Scientist: How does an antibody grip a surface where greasy helical side chains lie right beside acidic loops and a run of lysines? That is the problem at this site on a putative phage metallopeptidase domain-containing protein from Thermoprotei.

The target, possibly a single domain, is: MIKYVRSRDGEDLLRDIVIILGLDYINLDRVRVVYSYGAKSKAIARIWAVPKIVIETFNLEPLYVIELVSERFDRLSNEDKIKVMIHEILHIPYKFSGGLRAHGRKVNSREVNKLYKKYIKLKEKRI

The starting Fv, with heavy (HC) and light (LC) variable domains, is: VH: QVQLVQSGAEMKKPGASVKVSCKASGYTFTYSLIHWVRQAPGQGLEWMGWISFGSGDTNYAQKFQDWVTMTRDTSINTAYMELRLRSDDTAVYYCARSWDYYTSQIFFDWGQGTLVTVSS VL: DIQMTQSPSFLSASVGDRVTITCRASQGIDIFVAWYQQKPGKAPKLLIYADDLLRRGVPSRFGGSGSGTEFTLTISSLQPEDFATYYCQQHYRLPLTFGPGTKVEIK

Here is the predicted structure of the unmutated complex.
């Protein structure tokens, strides 16, 4: 049975990335991060969205959950943890409208690496 | 949509003070520095300083250090800039939001501006 | 203090033209430049920060480049709504400073 546990350190990382990269279209109150245990996924992380048909039919606001597959995610370096989180964030649509962006020109390893380098540079500059 | 709404235009004499308000709608200032930037008629942009909405800490440009006071009221999500006016302080005064960590020096959102006219 | 300069001060161009505006810093500021658009009677609007990161909702025809002391804003195909004054700003060190602006007029 898969167990999901709210990830405080994952939500801190999400907040840090969103703030540092200036991704102000992301409503941090509507994105959660969980660890999963016992998942049979080959993925390191996954993002879940309330389906658009549910949002539209019930006149809801979008909600997202980023799942960190504990068995694979916990062993990553800090750099790779940041890159994985950036990758999941890139699936969130620019309008914060519900649903997920597919892999392509805007969700790929090259874009993740570009944003990671900017994240490190911006992190060097603090008040 | 995030909006910063400023108080209305003011006409003042030299030696008076003005207090301009800046209220957020659509979000709270929790992660924000609030900057004040002015623009004299036909001129460019001049940074005056910032206030951390969370802590209340301030950092003023040296030119304004003895003339400006920045405050905030967390209960109504509002920042204030008070300036002791001189004859050359006619300008549009803008508030602008940044985030209070690593993007603290980038102006993501701007208020509509408040014209302060100083006439002798 | 870090002084920012811009060139040209004025530029007249037609719809569809590629427009390039240059900003120079008096000392090295790495990638820490932002660009703002301001229309008459309006507040500035953030276009680009950290050299080449576009703010959400900014059209892809806007691009930034540069490093160190020289930076450019490019509009790949000028549109009628791009008639405005453009300011660069260093976000490297306090006090924060802006370039003097470049006014873009449409022929």
């Amino acid at each position: 049975m898969i167990k999901y546990v709210r990830s405080r350190d994952g939500e801190d990382l999400l907040r840090d990335i969103v703030i540092i990269l200036g991704l102000d279209y992301i409503n941090l109150d509507r994105v959660r991060v969980v660890y999963s245990y016992g998942a049979k996924s080959k993925a390191i992380a996954r993002i879940w969205a309330v389906p658009k048909i549910v949002i539209e039919t019930f006149n809801l606001e979008p909600l997202y959950v980023i799942e960190l597959v504990s068995e694979r995610f916990d062993r990553l370096s800090n750099e790779d943890k940041i890159k994985v989180m950036i990758h999941e964030i890139l699936h969130i649509p620019y309008k914060f409208s519900g649903g997920l962006r597919a892999h392509g020109r805007k969700v790929n390893s090259r874009e993740v690496n570009k944003l990671y380098k900017k994240y490190i540079k911006l992190k060097e500059k603090r008040i | 949509q995030v909006q910063l709404v400023q108080s209305g235009a003011e006409m003042k004499k030299p030696g008076a003070s003005v207090k301009v308000s800046c209220k957020a709608s659509g979000y709270t200032f929790t992660y924000s520095l609030i900057h004040w930037v002015r623009q004299a008629p036909g001129q460019g942009l001049e940074w005056m300083g910032w206030i951390s909405f969370g802590s209340g800490d301030t950092n003023y440009a040296q030119k304004f250090q003895d003339w400006v006071t920045m405050t905030r009221d967390t209960s109504i999500n509002t920042a204030y800039m008070e300036l002791r006016l001189r004859s050359d302080d006619t300008a549009v005064y803008y508030c602008a939001r940044s985030w209070d960590y690593y993007t603290s020096q980038i102006f993501f959102d701007w208020g509509q501006g408040t014209l302060v006219t100083v006439s002798s | 203090d870090i002084q920012m300069t811009q060139s040209p001060s004025f530029l007249s161009a037609s719809v569809g033209d590629r427009v390039t505006i240059t900003c120079r810093a008096s000392q090295g500021i790495d990638i820490f430049v932002a660009w703002y658009q301001q229309k008459p009677g309006k507040a500035p609007k953030l276009l680009i920060y950290a050299d080449d990161l576009l703010r959400r909702g900014v059209p892809s025809r806007f691009g930034g480049s540069g490093s160190g002391t020289e930076f450019t804003l490019t509009i790949s195909s000028l549109q009628p709504e791009d008639f405005a004054t453009y300011y660069c700003q260093q976000h490297y060190r306090l006090p924060l400073t802006f370039g003097p602006g470049t006014k873009v007029e449409i022929k």

Colleague: Every structure and binding outcome here is computed, and none is measured. Numbering runs sequentially along each chain, and binder residues carry HC or LC.

Scientist: The first trial is HC Trp99→Glu, in CDR-H3, where the tryptophan rests on target Ile19. Does it do anything to binding?

Colleague: Yes, it greatly weakens predicted binding, and no reliable pose emerges. A carboxylate is probably a poor partner for a hydrophobic patch with target Asp24 nearby.

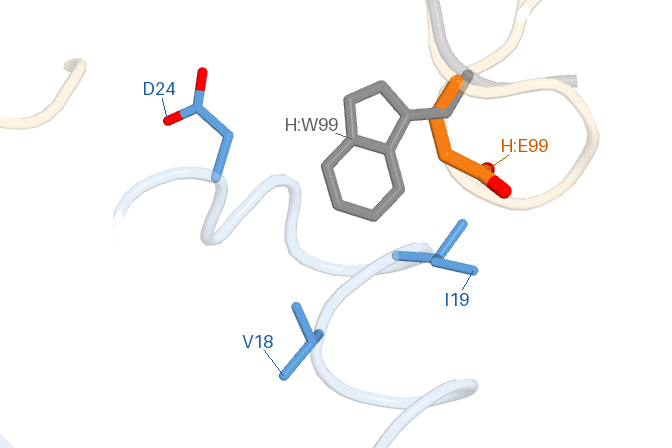
HC Trp99→Glu, overlaid on the earlier pose near target Val18, Ile19 and Asp24, with the old side chain gray, the new one orange and target residues blue. These views use one predicted model apiece and draw its polar contacts as dashes; the text counts only contacts that most of the models share.

Scientist: HC Thr103 in CDR-H3 hydrogen-bonds to target Ile19's backbone and touches Ile20. LC Ala50 in CDR-L2 contacts target Leu122, and its backbone hydrogen-bonds to Lys118. Should HC Thr103→Val with LC Ala50→Ser be avoided?

Colleague: Yes, predicted binding drops, and the pose is uncertain. Valine lacks threonine's hydroxyl, while serine adds one beside a leucine. Either could be responsible.

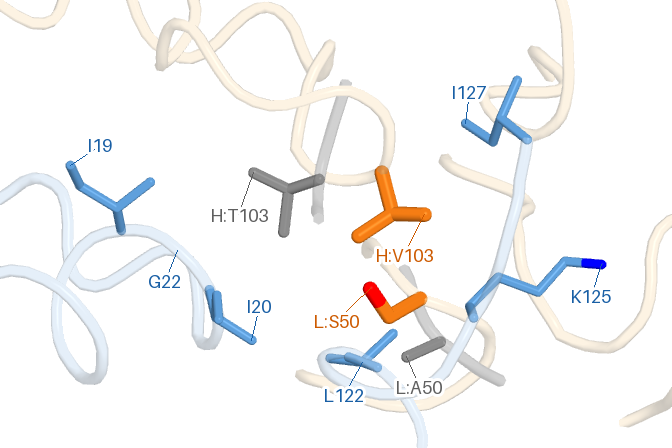
HC Thr103→Val and LC Ala50→Ser, with target Ile19, Ile20 and Leu122.

Scientist: LC Arg55 in CDR-L2 forms a salt bridge with target Asp24. What does LC Arg55→Trp do to the strength of the complex?

Colleague: It weakens the modelled complex severely, leaving no trustworthy pose. The bulky indole may be unable to offer the aspartate a well-placed polar partner.

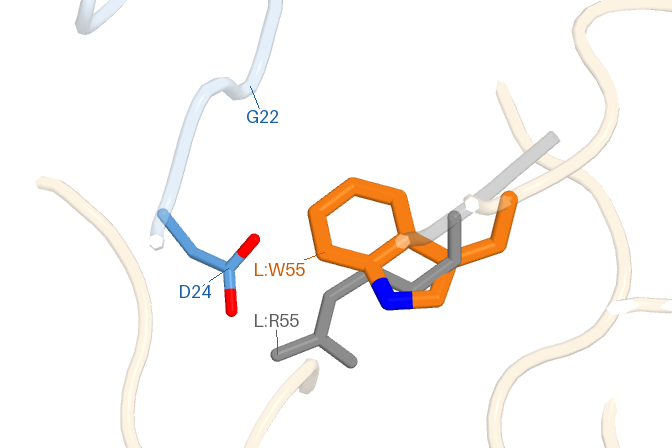
LC Arg55→Trp, with target Gly22 and Asp24.

Scientist: Take HC Trp99→Met, at the contact with target Ile19, plus LC Asp51→Ser in CDR-L2, where the aspartate grazes target Lys118. Should I prioritize this pair?

Colleague: No particular reason to; predicted binding is about unchanged, so the starting design stays. Methionine lies against target Ile19, Gly22 and Asp24, and serine makes no lasting contact. A flexible hydrophobic chain seems acceptable at HC 99, though the replacements could offset each other.

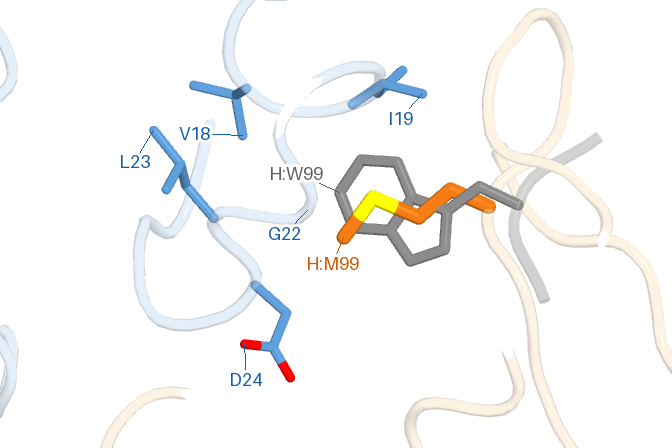
HC Trp99→Met, with target Val18, Ile19, Gly22, Leu23 and Asp24.

Scientist: Back at the salt bridge with target Asp24, what do you expect from LC Arg55→His relative to the running best?

Colleague: Binding is likely improved, and this becomes the running best. Histidine hydrogen-bonds to Asp24 and packs against it. Elsewhere, HC Tyr31 gains target Leu28, and HC Tyr102 shifts from target Ile20 and Lys123 to Lys125. A compact polar ring apparently fits better than arginine or tryptophan.

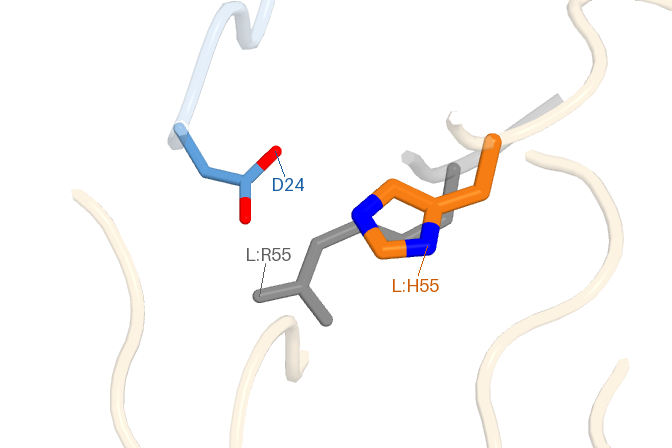
LC Arg55→His, with target Asp24.

Scientist: HC Tyr101 in CDR-H3 sits against target Ile19, Ile20 and Arg126. Does HC Tyr101→Arg affect binding at all?

Colleague: Yes, predicted binding falls sharply. Arginine finds no stable contact, and HC Tyr102 slips off target Lys125. The isoleucines probably need a broad, uncharged surface against them.

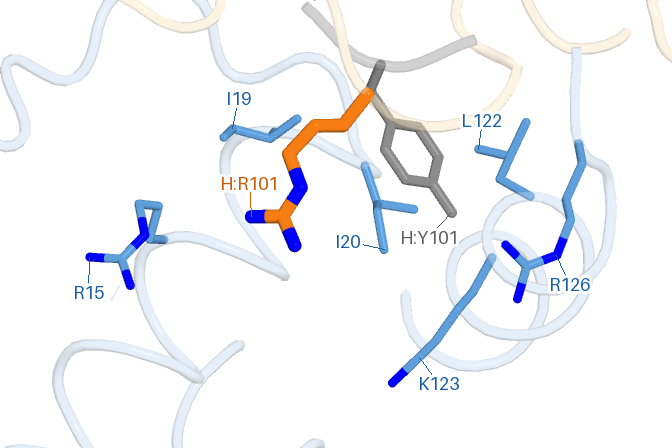
HC Tyr101→Arg, with target Ile19, Ile20, Lys123 and Arg126.

Scientist: HC Arg97 in CDR-H3 only brushes target Asp24, while LC Phe32 in CDR-L1 leans on target Leu122 and Lys125. Should I steer clear of HC Arg97→Lys with LC Phe32→Trp?

Colleague: Yes, the predicted loss is large, and the complex has no dependable pose. Both replacements keep their chemical class, so shape may matter, but no contacts are available to explain the result or single out either one.

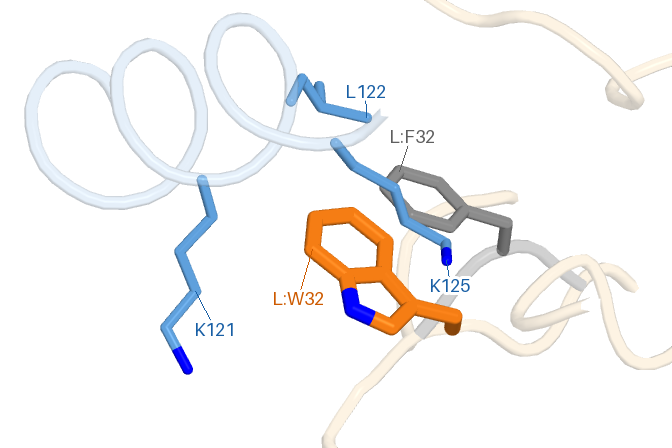
LC Phe32→Trp, with target Lys121, Leu122 and Lys125.

Scientist: In the running best, HC Trp99 covers target Val18, Ile19, Gly22 and Asp24. What does HC Trp99→Phe do to the complex?

Colleague: It strengthens it in the prediction, and we carry it forward. Phenylalanine keeps those contacts and adds target Leu23, while HC Tyr102 reaches target Ile127. The smaller ring probably settles more snugly. That fits a position that appears to tolerate methionine and reject glutamate.

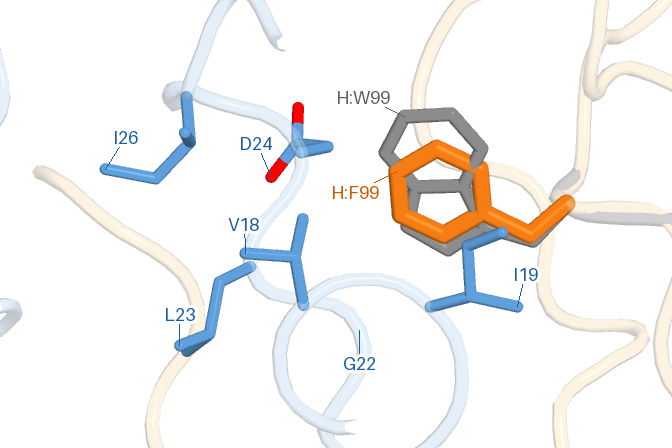
HC Trp99→Phe, with target Val18, Ile19, Gly22, Leu23 and Asp24.

Scientist: LC Tyr49, a framework residue, packs against target Leu21 and Gly22 and hydrogen-bonds to their backbone. Is LC Tyr49→Thr one to prioritize?

Colleague: No, predicted binding is much weaker. Threonine keeps a hydroxyl but loses touch with the target, presumably because it is too short. Hydrogen bonds from HC Thr103, HC Ser104 and LC His55 also vanish, suggesting that the tyrosine steadies the wider interface.

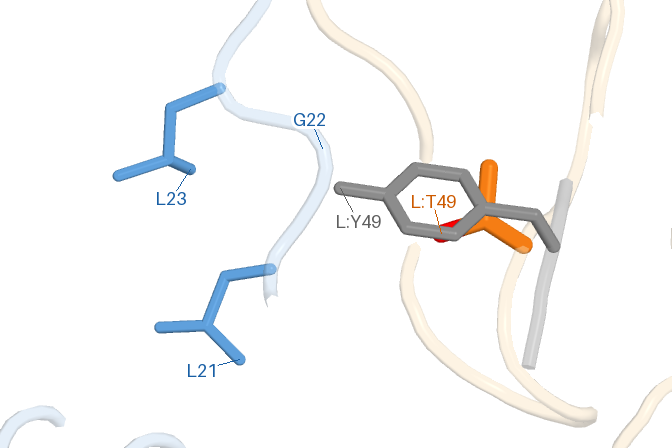
LC Tyr49→Thr, with target Leu21, Gly22 and Leu23.

Scientist: HC Thr30 in CDR-H1 has no regular target partner, and HC Tyr102 in CDR-H3 touches target Arg126 and Ile127. Give me the expected outcome of HC Thr30→Arg with HC Tyr102→Arg.

Colleague: Likely improved over the running best, so both are kept. HC Arg30 forms a salt bridge with target Asp29, and HC Arg102 forms one with target Glu124. Pairing with these flanking acids plausibly helps, though neither replacement can be credited alone.

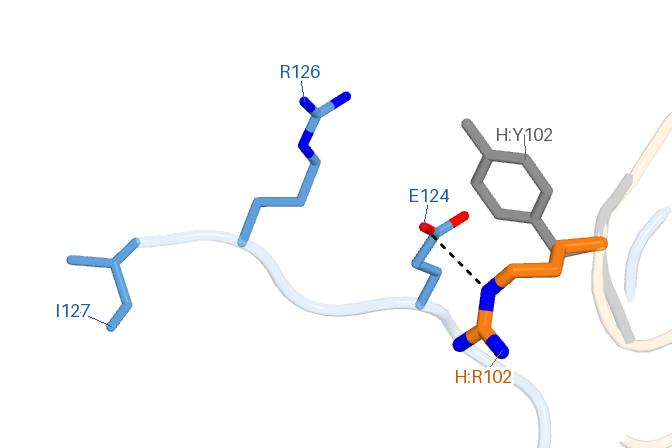
HC Tyr102→Arg, with target Glu124, Arg126 and Ile127.

Scientist: HC Tyr101 now contacts target Ile19, Ile20 and Lys123, and LC Asp52 in CDR-L2 has a salt bridge to target Lys118. Does HC Tyr101→Ile with LC Asp52→Asn change binding?

Colleague: Yes, it is predicted to weaken it. Isoleucine retains only Ile19, and asparagine reduces the salt bridge to a hydrogen bond. Lost ring surface and lost charge could each contribute.

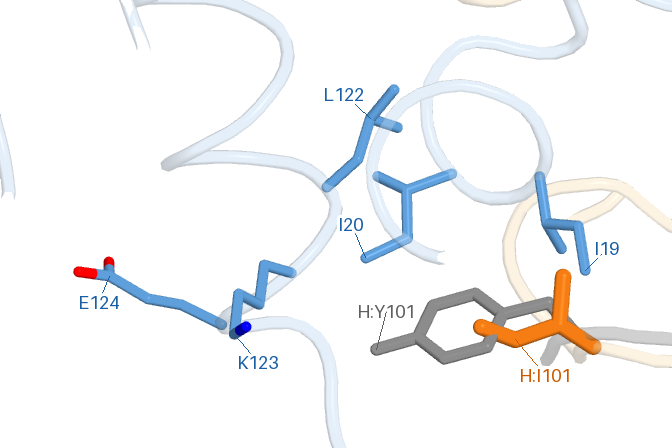
HC Tyr101→Ile, with target Ile19, Ile20 and Lys123.

Scientist: HC Phe108 in CDR-H3 lies over target Gly22 and Asp24. Should I avoid HC Phe108→Arg combined with LC Asp52→Glu, at that same bridge to target Lys118?

Colleague: Yes, modelled binding drops steeply. Yet glutamate keeps the bridge, and arginine keeps the contacts and adds a hydrogen bond to Gly22's backbone. The cost may lie nearby: HC Phe99 loses target Val18 and Leu23, and HC Tyr101 loses target Ile19. Which replacement disturbs that packing is unresolved.

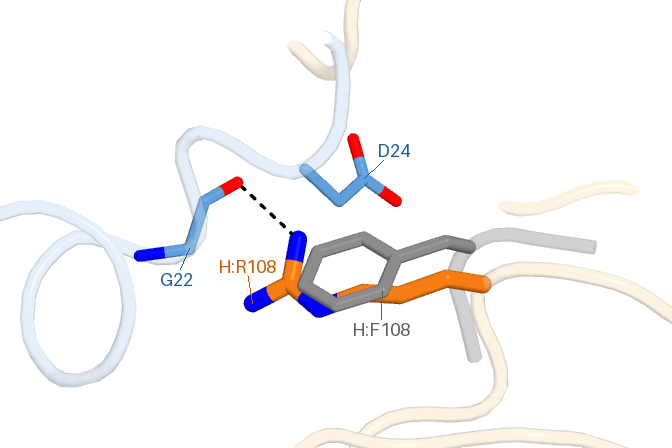
HC Phe108→Arg, with target Gly22 and Asp24.

Scientist: HC Thr28 in CDR-H1 scarcely reaches target Asp29, and HC Arg102 pairs with target Glu124. What do HC Thr28→Glu and HC Arg102→Ile do to the complex's strength?

Colleague: They lower it in the prediction. Glutamate puts negative charge beside Asp29, and isoleucine gives up the salt bridge, touching target Ile127 instead. Both look electrostatically unfavorable, but their shares can't be separated.

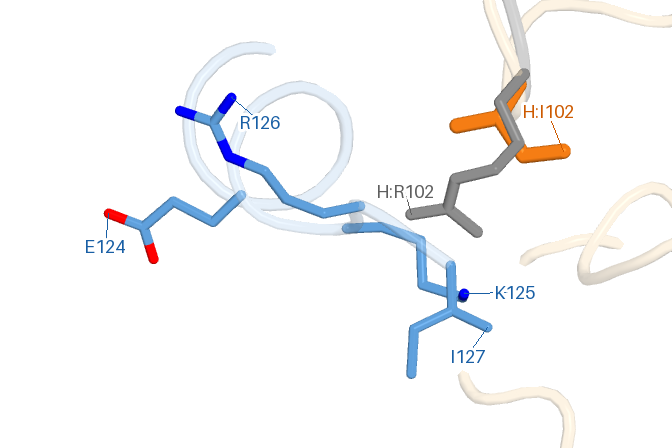
HC Arg102→Ile, with target Glu124, Lys125, Arg126 and Ile127.

Scientist: Would you prioritize HC Tyr101→Lys, at the ring that meets target Ile19, Ile20 and Lys123?

Colleague: No, predicted binding falls a long way. Lysine holds only Ile19, and HC Thr103 loses its hydrogen bond to target Leu122's backbone. With the arginine and isoleucine trials, this suggests that the position needs a broad ring and takes positive charge especially badly.

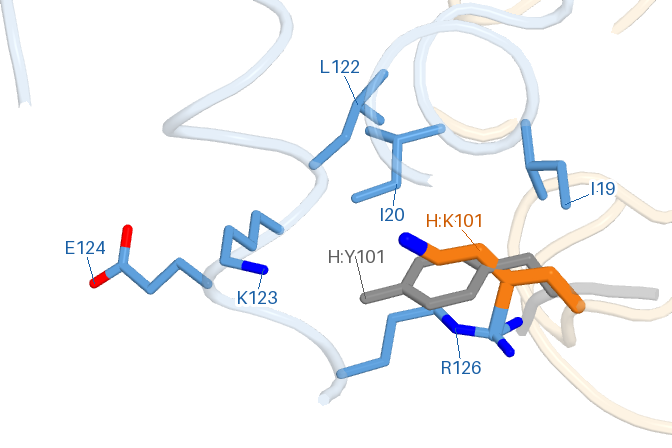
HC Tyr101→Lys, with target Ile19, Ile20, Lys123 and Arg126.

Scientist: Which design comes out best overall?

Colleague: The one carrying HC Thr30→Arg, HC Trp99→Phe, HC Tyr102→Arg and LC Arg55→His. It is predicted to bind far better than the start, with a confidently modelled interface.

Its sequence is: VH: QVQLVQSGAEMKKPGASVKVSCKASGYTFRYSLIHWVRQAPGQGLEWMGWISFGSGDTNYAQKFQDWVTMTRDTSINTAYMELRLRSDDTAVYYCARSFDYRTSQIFFDWGQGTLVTVSS VL: DIQMTQSPSFLSASVGDRVTITCRASQGIDIFVAWYQQKPGKAPKLLIYADDLLHRGVPSRFGGSGSGTEFTLTISSLQPEDFATYYCQQHYRLPLTFGPGTKVEIK

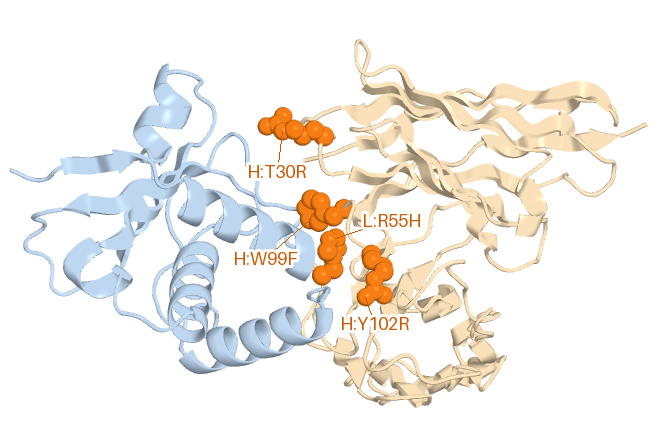
The whole final complex, with the target pale blue, the binder pale orange and side chains that differ from the start as orange spheres.

Scientist: So what does this target want from a binder?

Colleague: The predictions favor aromatic cover over the target stretch from Val18 to Asp24: phenylalanine at HC 99, tyrosine at HC 101 and LC 49, and probably phenylalanine at HC 108. Target Asp24 is best served by a compact hydrogen-bonding histidine at LC 55, alongside the salt bridge from LC Arg56.

Around that core they favor complementary charges, on evidence from paired replacements and modelled contacts: arginines at HC 30 and HC 102 for target Asp29 and Glu124, and aspartates at LC 30 and LC 52 for target Lys121 and Lys118. HC Thr103 and LC Phe32, both against target Leu122, look worth keeping.

They disfavor charge at HC 99 or HC 101, tryptophan at LC 55, a short side chain at LC 49 and, more tentatively, an acid facing target Asp29.